Nanobody variants against the hydrogenase formation protein HypC

The starting design is a 117-residue nanobody (VHH) directed at bacterial hydrogenase formation protein HypC. When the two are modelled together, the nanobody has no settled position on the target, so none of its initial contacts can be described reliably. Each effect reported here rests on a computed assessment of a predicted interface, and neither structures nor outcomes are measured.

Target sequence: MCLAVPMEITAIHDKIADVEIGGVTRQVRLELIDAAPAVGDYVIVHAGFAIRRLDREDAIETIKLFQEGLNLELL

Starting design: EVQLVESGGGLVQPGRSLTLSCAASGFTVSDSFMGWYRQAPGKQRELVAAILRRNTYYADSVKGRFTISRDNAKNSIYLQMNSLRPEDTALYYCAADRLGLYPHTYWGQGTQVTVSS

Here is the predicted structure of the unmutated complex.
Amino acid sequence: MCLAVPMEITAIHDKIADVEIGGVTRQVRLELIDAAPAVGDYVIVHAGFAIRRLDREDAIETIKLFQEGLNLELL
Amino acid sequence: EVQLVESGGGLVQPGRSLTLSCAASGFTVSDSFMGWYRQAPGKQRELVAAILRRNTYYADSVKGRFTISRDNAKNSIYLQMNSLRPEDTALYYCAADRLGLYPHTYWGQGTQVTVSS
């Protein structure tokens, strides 16, 4: 089961981003999204690809819902 | 109800071509991540090609031979497979992720492609 929790981009190297949420880190590919994201943006990940970019404000709002619903510390 | 129905698999000789189809219902393919995965016996399922809006991805092993496409009017995606090799033998699955608040990957039942002399 993959939750659609937004992950923060912490670094970008060409078309690959390092992303993080709640202490979990991974690398994702950026070649499927239209708008070039920046460090500090959040993305939804599927199959190792960023498939949607969210503004920080929208992402934080979504993450807070997950934190409360799942009783997790993500921020 | 979301459904994905693959078709077009079969037995073909090396070097030949096949076109796989995936008809979707219950959601709109143009608004979704759509992908073709394959799984050979004893191997991990791997993403072969994907399409999201106007962007595509291909695994290195199939670049230049396979083409993913989307027909929004038929709510379908396709995989054109050219220059088929024995290594392409696998069960091919259509998959979708609807870019909503609840992540869920929908899978078809798969269509078998066998490349053999």

Residues are numbered sequentially along each chain, without an antibody numbering scheme. All changes are in the binder. Each mutant is made from the running best and compared with it, beginning with the starting design.

Arg98Asp, in CDR3, is predicted to bind better. The arginine has no dependable contacts to compare, and the aspartate makes no consistent contact with HypC, so direct interactions do not explain the gain. Replacing a long, positive side chain with a short, negative one may alter the shape or charge balance of the loop. The change is carried forward.

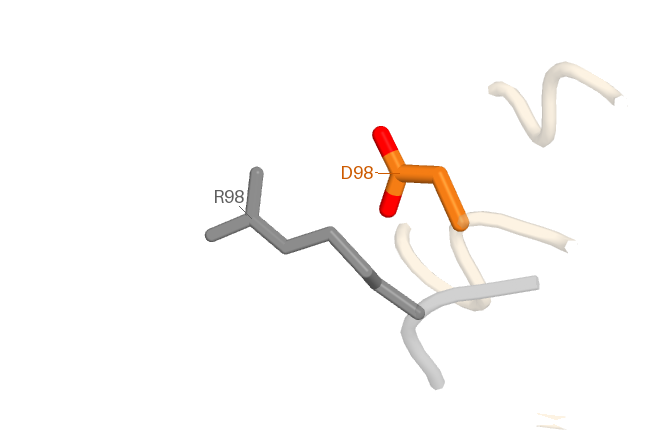
Arg98Asp, with the old side chain in gray and the new one in orange; target residues are blue in the close-ups, but none is near enough to appear here. Throughout, dashed lines are the polar contacts of just the one model drawn; the text counts only contacts that most of the models share.

Tyr102Phe, also in CDR3, outperforms the running best in silico. The tyrosine rests against target Cys2, whereas the phenylalanine lies against the neighboring Leu3. Elsewhere, binder Arg53 gains a hydrogen bond to the backbone of target Ile51, and binder Pro103 meets target His46. Without its hydroxyl the ring is more hydrophobic, which may suit a leucine partner and let the loop settle differently. This mutant becomes the running best.

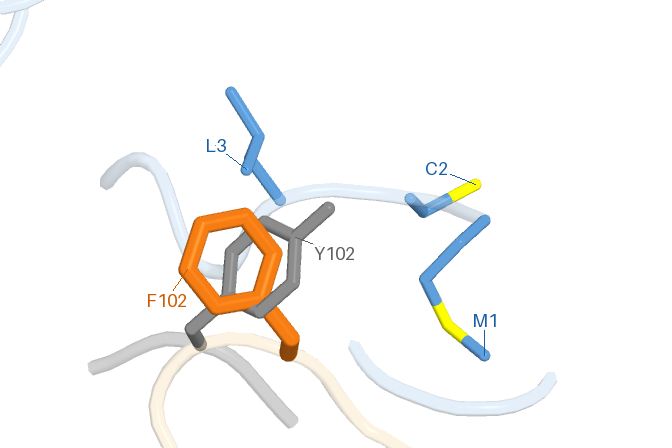
Tyr102Phe beside target Met1, Cys2 and Leu3.

Tyr57Lys, in CDR2, is predicted to bind far worse. The tyrosine lies across target Arg29, Glu31, Leu32 and Phe49, a patch of mixed charged and hydrophobic character. With lysine, the nanobody can no longer be placed reliably. A flexible, charged side chain may be costly to bury beside Leu32 and Phe49.

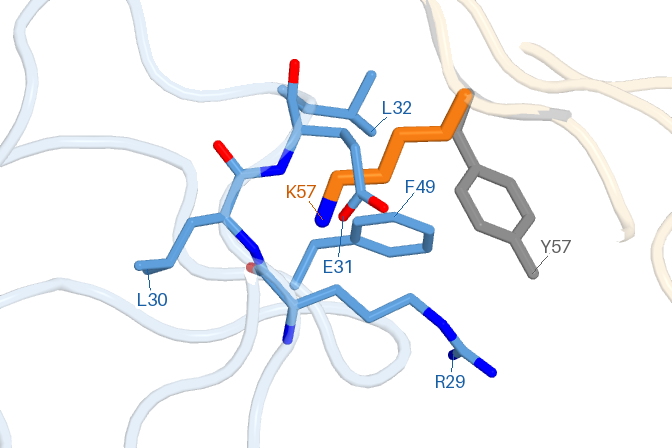
Tyr57Lys laid onto the earlier design's pose, with target Arg29, Leu30, Glu31, Leu32 and Phe49.

With His104Leu in CDR3, the design underperforms in silico. Neither side chain touches the target consistently, yet the mutant loses the contact of binder Phe33 with target Phe49 and that of binder Pro103 with target His46. The effect appears indirect, and the histidine may help hold the adjacent part of the loop in position. His104 stays.

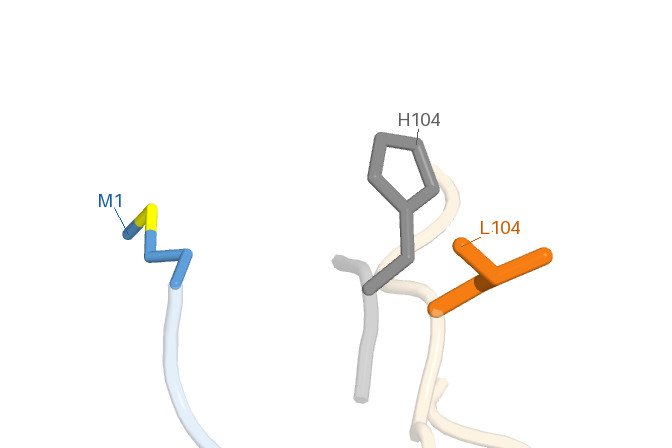
His104Leu with target Met1.

Tyr57Gly leaves predicted binding about the same. Glycine gives up the ring's packing and only grazes target Glu31, Leu32 and Phe49. The surrounding interface rearranges: binder Phe33 trades target Phe49 for Ile51, the backbone of binder Tyr58 forms a hydrogen bond to target Arg29, and binder Lys63 brings a like charge near that arginine. Binder Arg53 and Pro103 lose their respective contacts with target Ile51 and His46. These gains and losses may roughly cancel, suggesting that the site copes with an empty space more easily than with lysine. The running best keeps Tyr57.

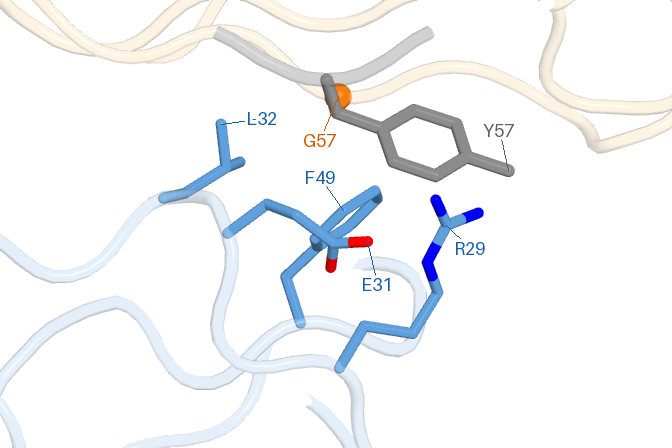
Tyr57Gly facing target Arg29, Glu31, Leu32 and Phe49.

Asp97Thr, at the start of CDR3, is predicted to bind worse. Both side chains hydrogen-bond to target His46 and pack against it. Binder Phe33 gains a contact with target Ile51 and binder Phe102 one with target Phe66, while binder Pro103 comes away from His46. The contacts alone give no clear reason for the decline, though a carboxylate may be a better partner for this histidine than a neutral hydroxyl. The change is dropped.

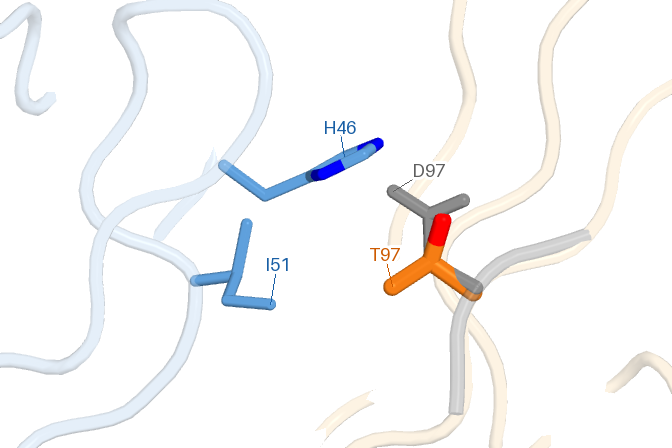
Asp97Thr near target His46 and Ile51, with the old binder laid onto the new pose.

The CDR3 mutant Leu101Tyr underperforms the running best in silico. Leucine packs against Phe66, in a target helix, and its backbone hydrogen-bonds to the backbone of target Ala4. Tyrosine makes only glancing contact with either, and binder Pro103 again loses target His46. The larger, polar-tipped ring probably fits this space poorly and displaces the loop, so leucine remains.

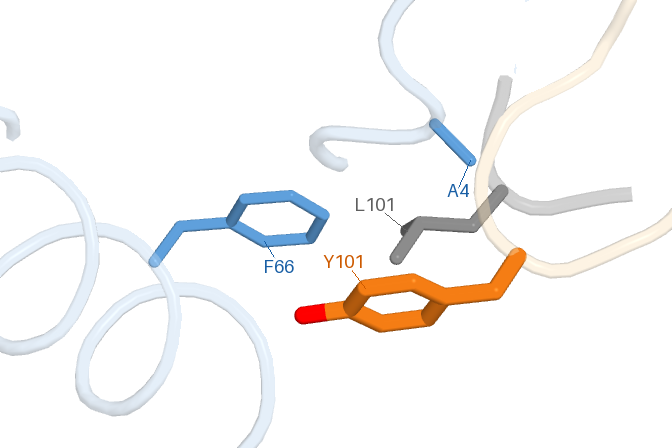
Leu101Tyr with target Ala4 and Phe66.

Phe33Leu, in CDR1, is predicted to bind far better. Phenylalanine touches target Leu32, His46, Ala47 and Phe49, while leucine keeps only His46. Binder Tyr57 also loses target Leu32. In exchange, binder Ala50 reaches target Phe49, and the backbone of binder Gly100 forms a hydrogen bond to target His46. A plausible reading is that the aromatic ring props the surfaces apart, and a smaller hydrophobic side chain lets its neighbors close in. A residue with many contacts is not necessarily the best fit for the interface as a whole. Leu33 joins Asp98 and Phe102 in the running best.

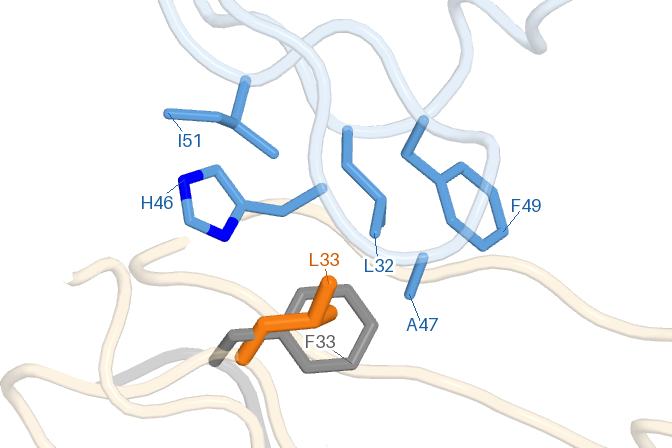
Phe33Leu among target Leu32, His46, Ala47, Phe49 and Ile51.

Tyr57Glu underperforms by a wide margin in silico. In the running best, the tyrosine now sits against target Arg29, Glu31 and Phe49; with glutamate, no dependable binding arrangement emerges. Although glutamate could in principle pair with Arg29, it would also put a negative charge near Glu31 and the nonpolar ring of Phe49, which may cost more than the pairing offers.

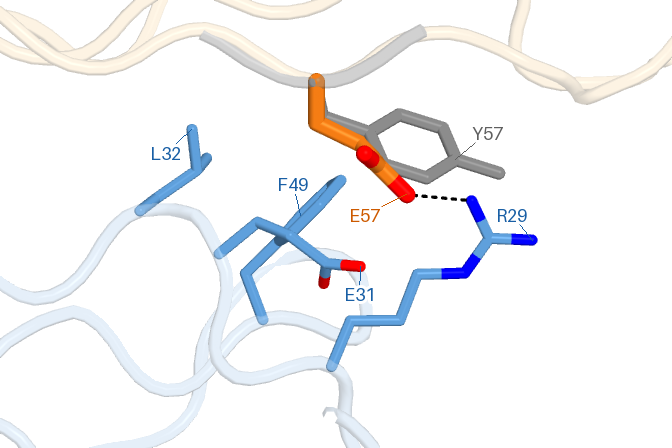
Tyr57Glu beside target Arg29, Glu31, Leu32 and Phe49.

For Leu99Trp, in CDR3, predicted binding is much worse. Tryptophan contacts the same residues as leucine, His46 and Ile51 in the target's strands. However, binder Ala50 separates from target Phe49, and the hydrogen bond from binder Gly100 to His46 disappears. These are the interactions that arrive with Phe33Leu, so the bulky indole may wedge the interface open again. Leu99 is retained.

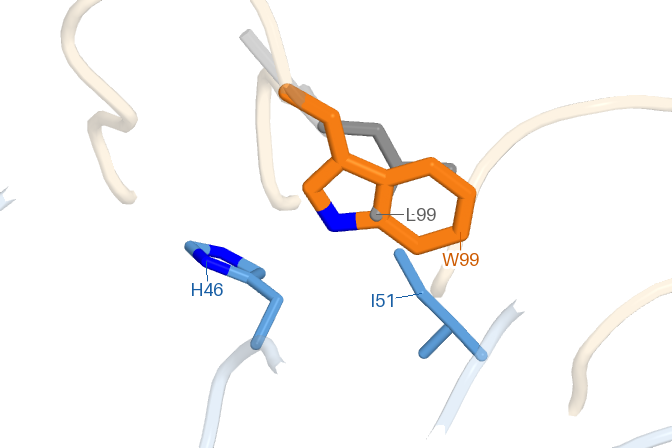
Leu99Trp against target His46 and Ile51.

Ala50Ile, in CDR2, is predicted to bind far worse. Alanine touches target Phe49, and isoleucine reaches both Phe49 and Leu32, but the backbone of binder Gly100 loses its hydrogen bond to target His46. Isoleucine is chemically suited to these hydrophobic partners, so size is the likelier problem: its branched side chain may keep the rest of the binder from seating closely. Alanine stays.

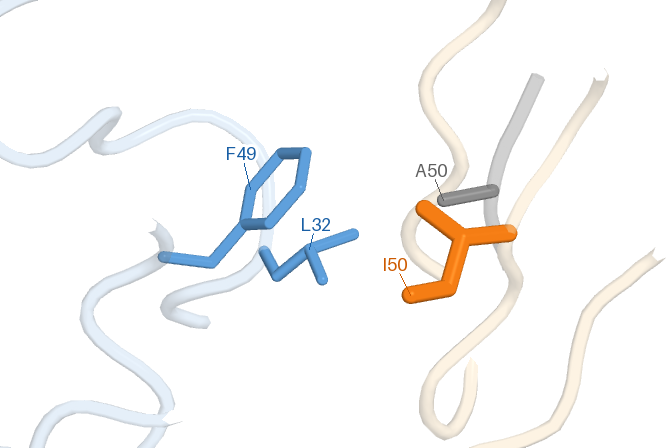
Ala50Ile with target Leu32 and Phe49.

The CDR2 change Asn55Trp greatly underperforms in silico. Asparagine packs against target Leu32 and hydrogen-bonds both to its backbone and to Asp34 in the same target loop. The tryptophan mutant has no well-defined position on HypC. A compact amide can both donate and accept hydrogen bonds, whereas the indole can only donate and needs much more room, which probably accounts for the loss.

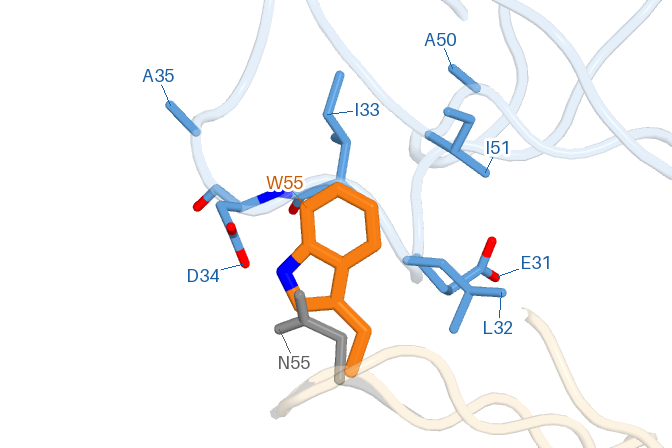
Asn55Trp laid onto the earlier design's pose, with target residues including Glu31, Leu32, Ile33, Asp34 and Ile51.

With Asp97Lys, the nanobody is predicted to bind much worse. The aspartate hydrogen-bonds to target His46 and rests against it, while the lysine mutant cannot be docked with any certainty. Lysine reverses the charge, lengthens the side chain and replaces a hydrogen-bond acceptor with a donor. Any of these could upset the fit around the histidine.

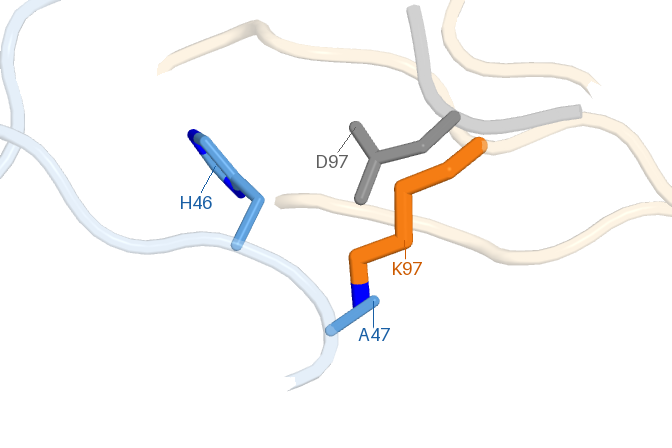
Asp97Lys near target His46 and Ala47.

Asp97Val also falls far below the running best in silico. Valine still touches target His46, but its side chain cannot make the aspartate's hydrogen bond. Binder Leu33 and Gly100 lose their contacts with His46 as well, and binder Ala50 loses target Phe49. Taken with the threonine and lysine mutants, this suggests that filling the space is not enough, and that a short, acidic acceptor helps organize the surrounding interface. Asp97 is kept.

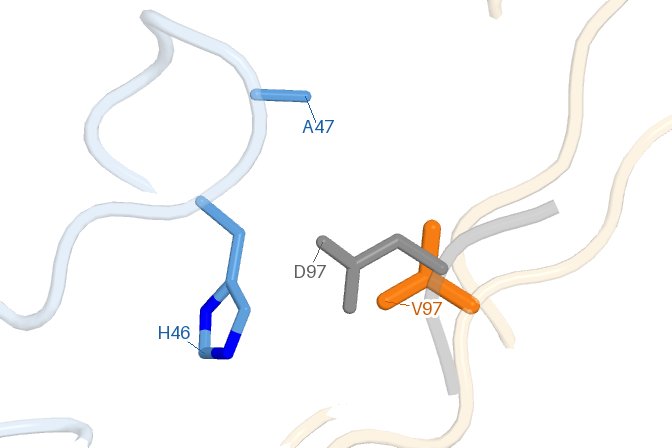
Asp97Val near target His46 and Ala47.

Tyr57Arg is predicted to bind far worse. The tyrosine's packing against target Arg29, Glu31 and Phe49 gives way to an uncertain placement of the whole nanobody. Repulsion from Arg29 may contribute, but glutamate also fares badly here, so the sign of the charge cannot be the whole explanation.

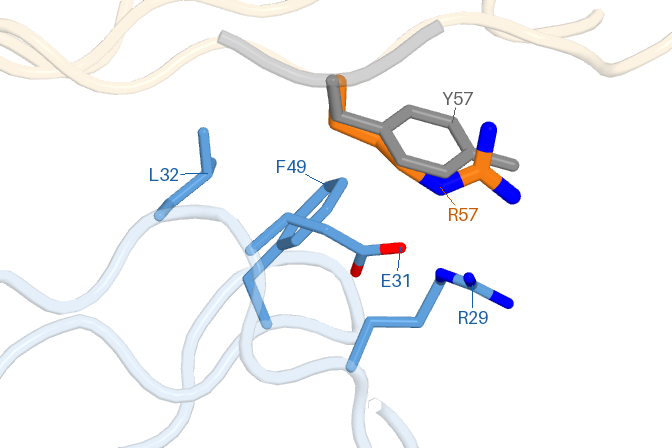
Tyr57Arg facing target Arg29, Glu31, Leu32 and Phe49.

Gly100Ser, in CDR3, performs about level with the running best in silico. Glycine hydrogen-bonds to target His46 through its backbone, whereas serine only brushes target Ala4 and His46. The loop appears to accommodate a small side chain here. The result also cautions against blaming the declines of other mutants on this hydrogen bond alone, since its loss may be just one sign of a wider shift. Gly100 remains.

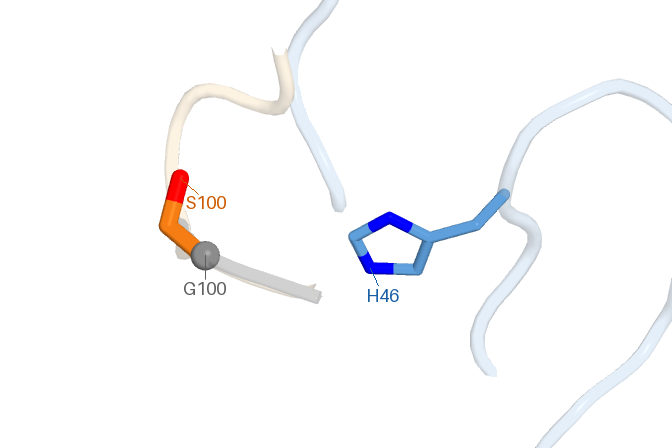
Gly100Ser beside target His46.

Tyr57Gln underperforms heavily in silico. The ring's contacts with target Arg29, Glu31 and Phe49 are replaced by no reliable arrangement at all. Because glutamine is neutral, what it shares with lysine, glutamate and arginine is a long, flexible side chain with a polar end. Such groups may be hard to satisfy against this patch, where tyrosine offers a flat face and glycine has nothing to bury. Glycine, though, is tested only with Phe33 still in the binder.

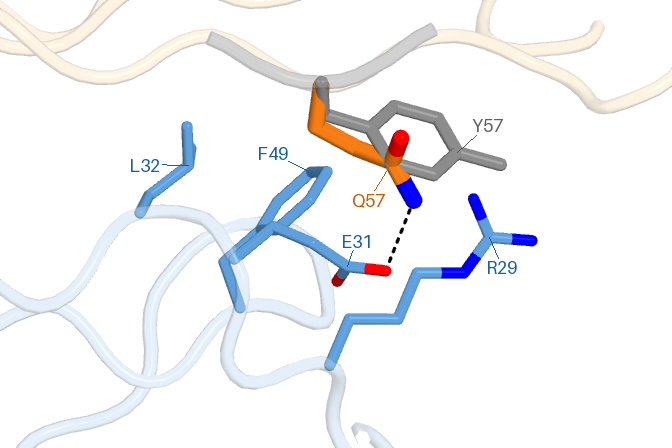
Tyr57Gln with target Arg29, Glu31, Leu32 and Phe49.

Leu101Val makes essentially no difference to predicted binding. In the current running best, the leucine's only steady contact is with target Phe66. Valine keeps it and adds a backbone-to-backbone hydrogen bond with target Ala4, like the one leucine makes before Phe33Leu. The shorter aliphatic side chain seems sufficient, but the added bond brings no clear advantage, and the change is not adopted.

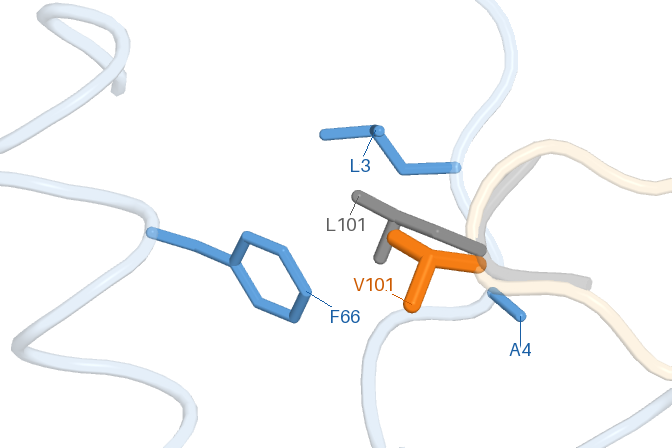
Leu101Val with target Leu3, Ala4 and Phe66.

Leu101Ile is predicted to bind about as well as the running best. Isoleucine preserves the leucine's packing against target Phe66 and, like valine, forms the backbone hydrogen bond with target Ala4. This position appears to accept aliphatic side chains of several shapes more readily than the larger tyrosine. Leu101 stays.

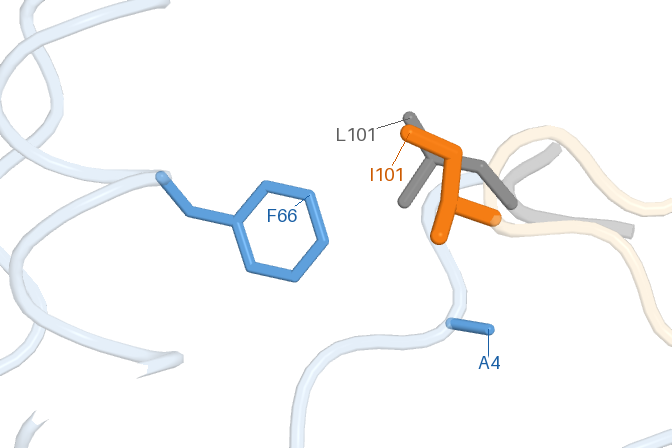
Leu101Ile with target Ala4 and Phe66.

The best design overall is Phe33Leu + Arg98Asp + Tyr102Phe. It is predicted to bind far better than the starting design, and its interface is modelled with confidence.

Final design: EVQLVESGGGLVQPGRSLTLSCAASGFTVSDSLMGWYRQAPGKQRELVAAILRRNTYYADSVKGRFTISRDNAKNSIYLQMNSLRPEDTALYYCAADDLGLFPHTYWGQGTQVTVSS

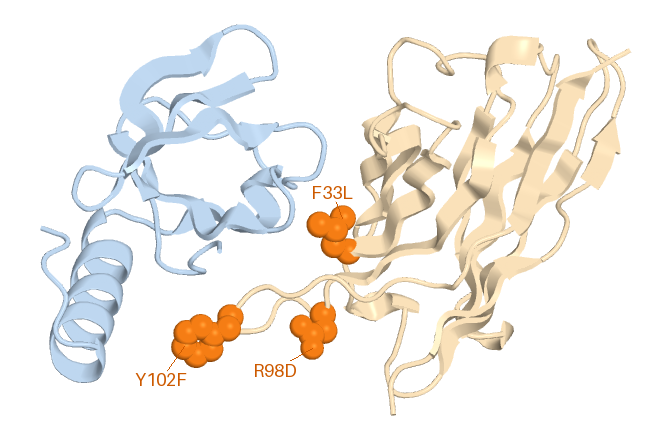
The whole final complex, with HypC in pale blue, the binder in pale orange and the side chains from Phe33Leu + Arg98Asp + Tyr102Phe as orange spheres.

The predictions favor a binder that fits closely around His46, Phe49 and Ile51 in the strands of HypC. Binder Leu33, Asp97, Leu99, Gly100 and Pro103 surround the histidine. Target Phe49 is covered by binder Ala50, Tyr57 and framework Leu47, and target Ile51 by binder Leu52 and Leu99. On one flank, binder Asn55 hydrogen-bonds to the target loop at Leu32 and Asp34, and binder Arg53 forms a salt bridge with Asp34. On the other, binder Leu101 meets target Phe66, and binder Pro103 lies along target Cys2, Leu3 and Ala4.

Among the binder side chains compared, the predictions favor leucine at 33 and 99, a small alanine at 50, aspartate at 97, asparagine at 55, tyrosine at 57, and leucine, valine or isoleucine at 101. Glycine and serine both serve at 100. Asp98, Phe102 and His104 are preferred despite having no steady target contact in the final complex, perhaps because they shape CDR3. The changes to avoid are extra bulk at 33, 50, 55, 99 or 101, long polar or charged side chains at 57, and loss of the carboxylate that faces target His46.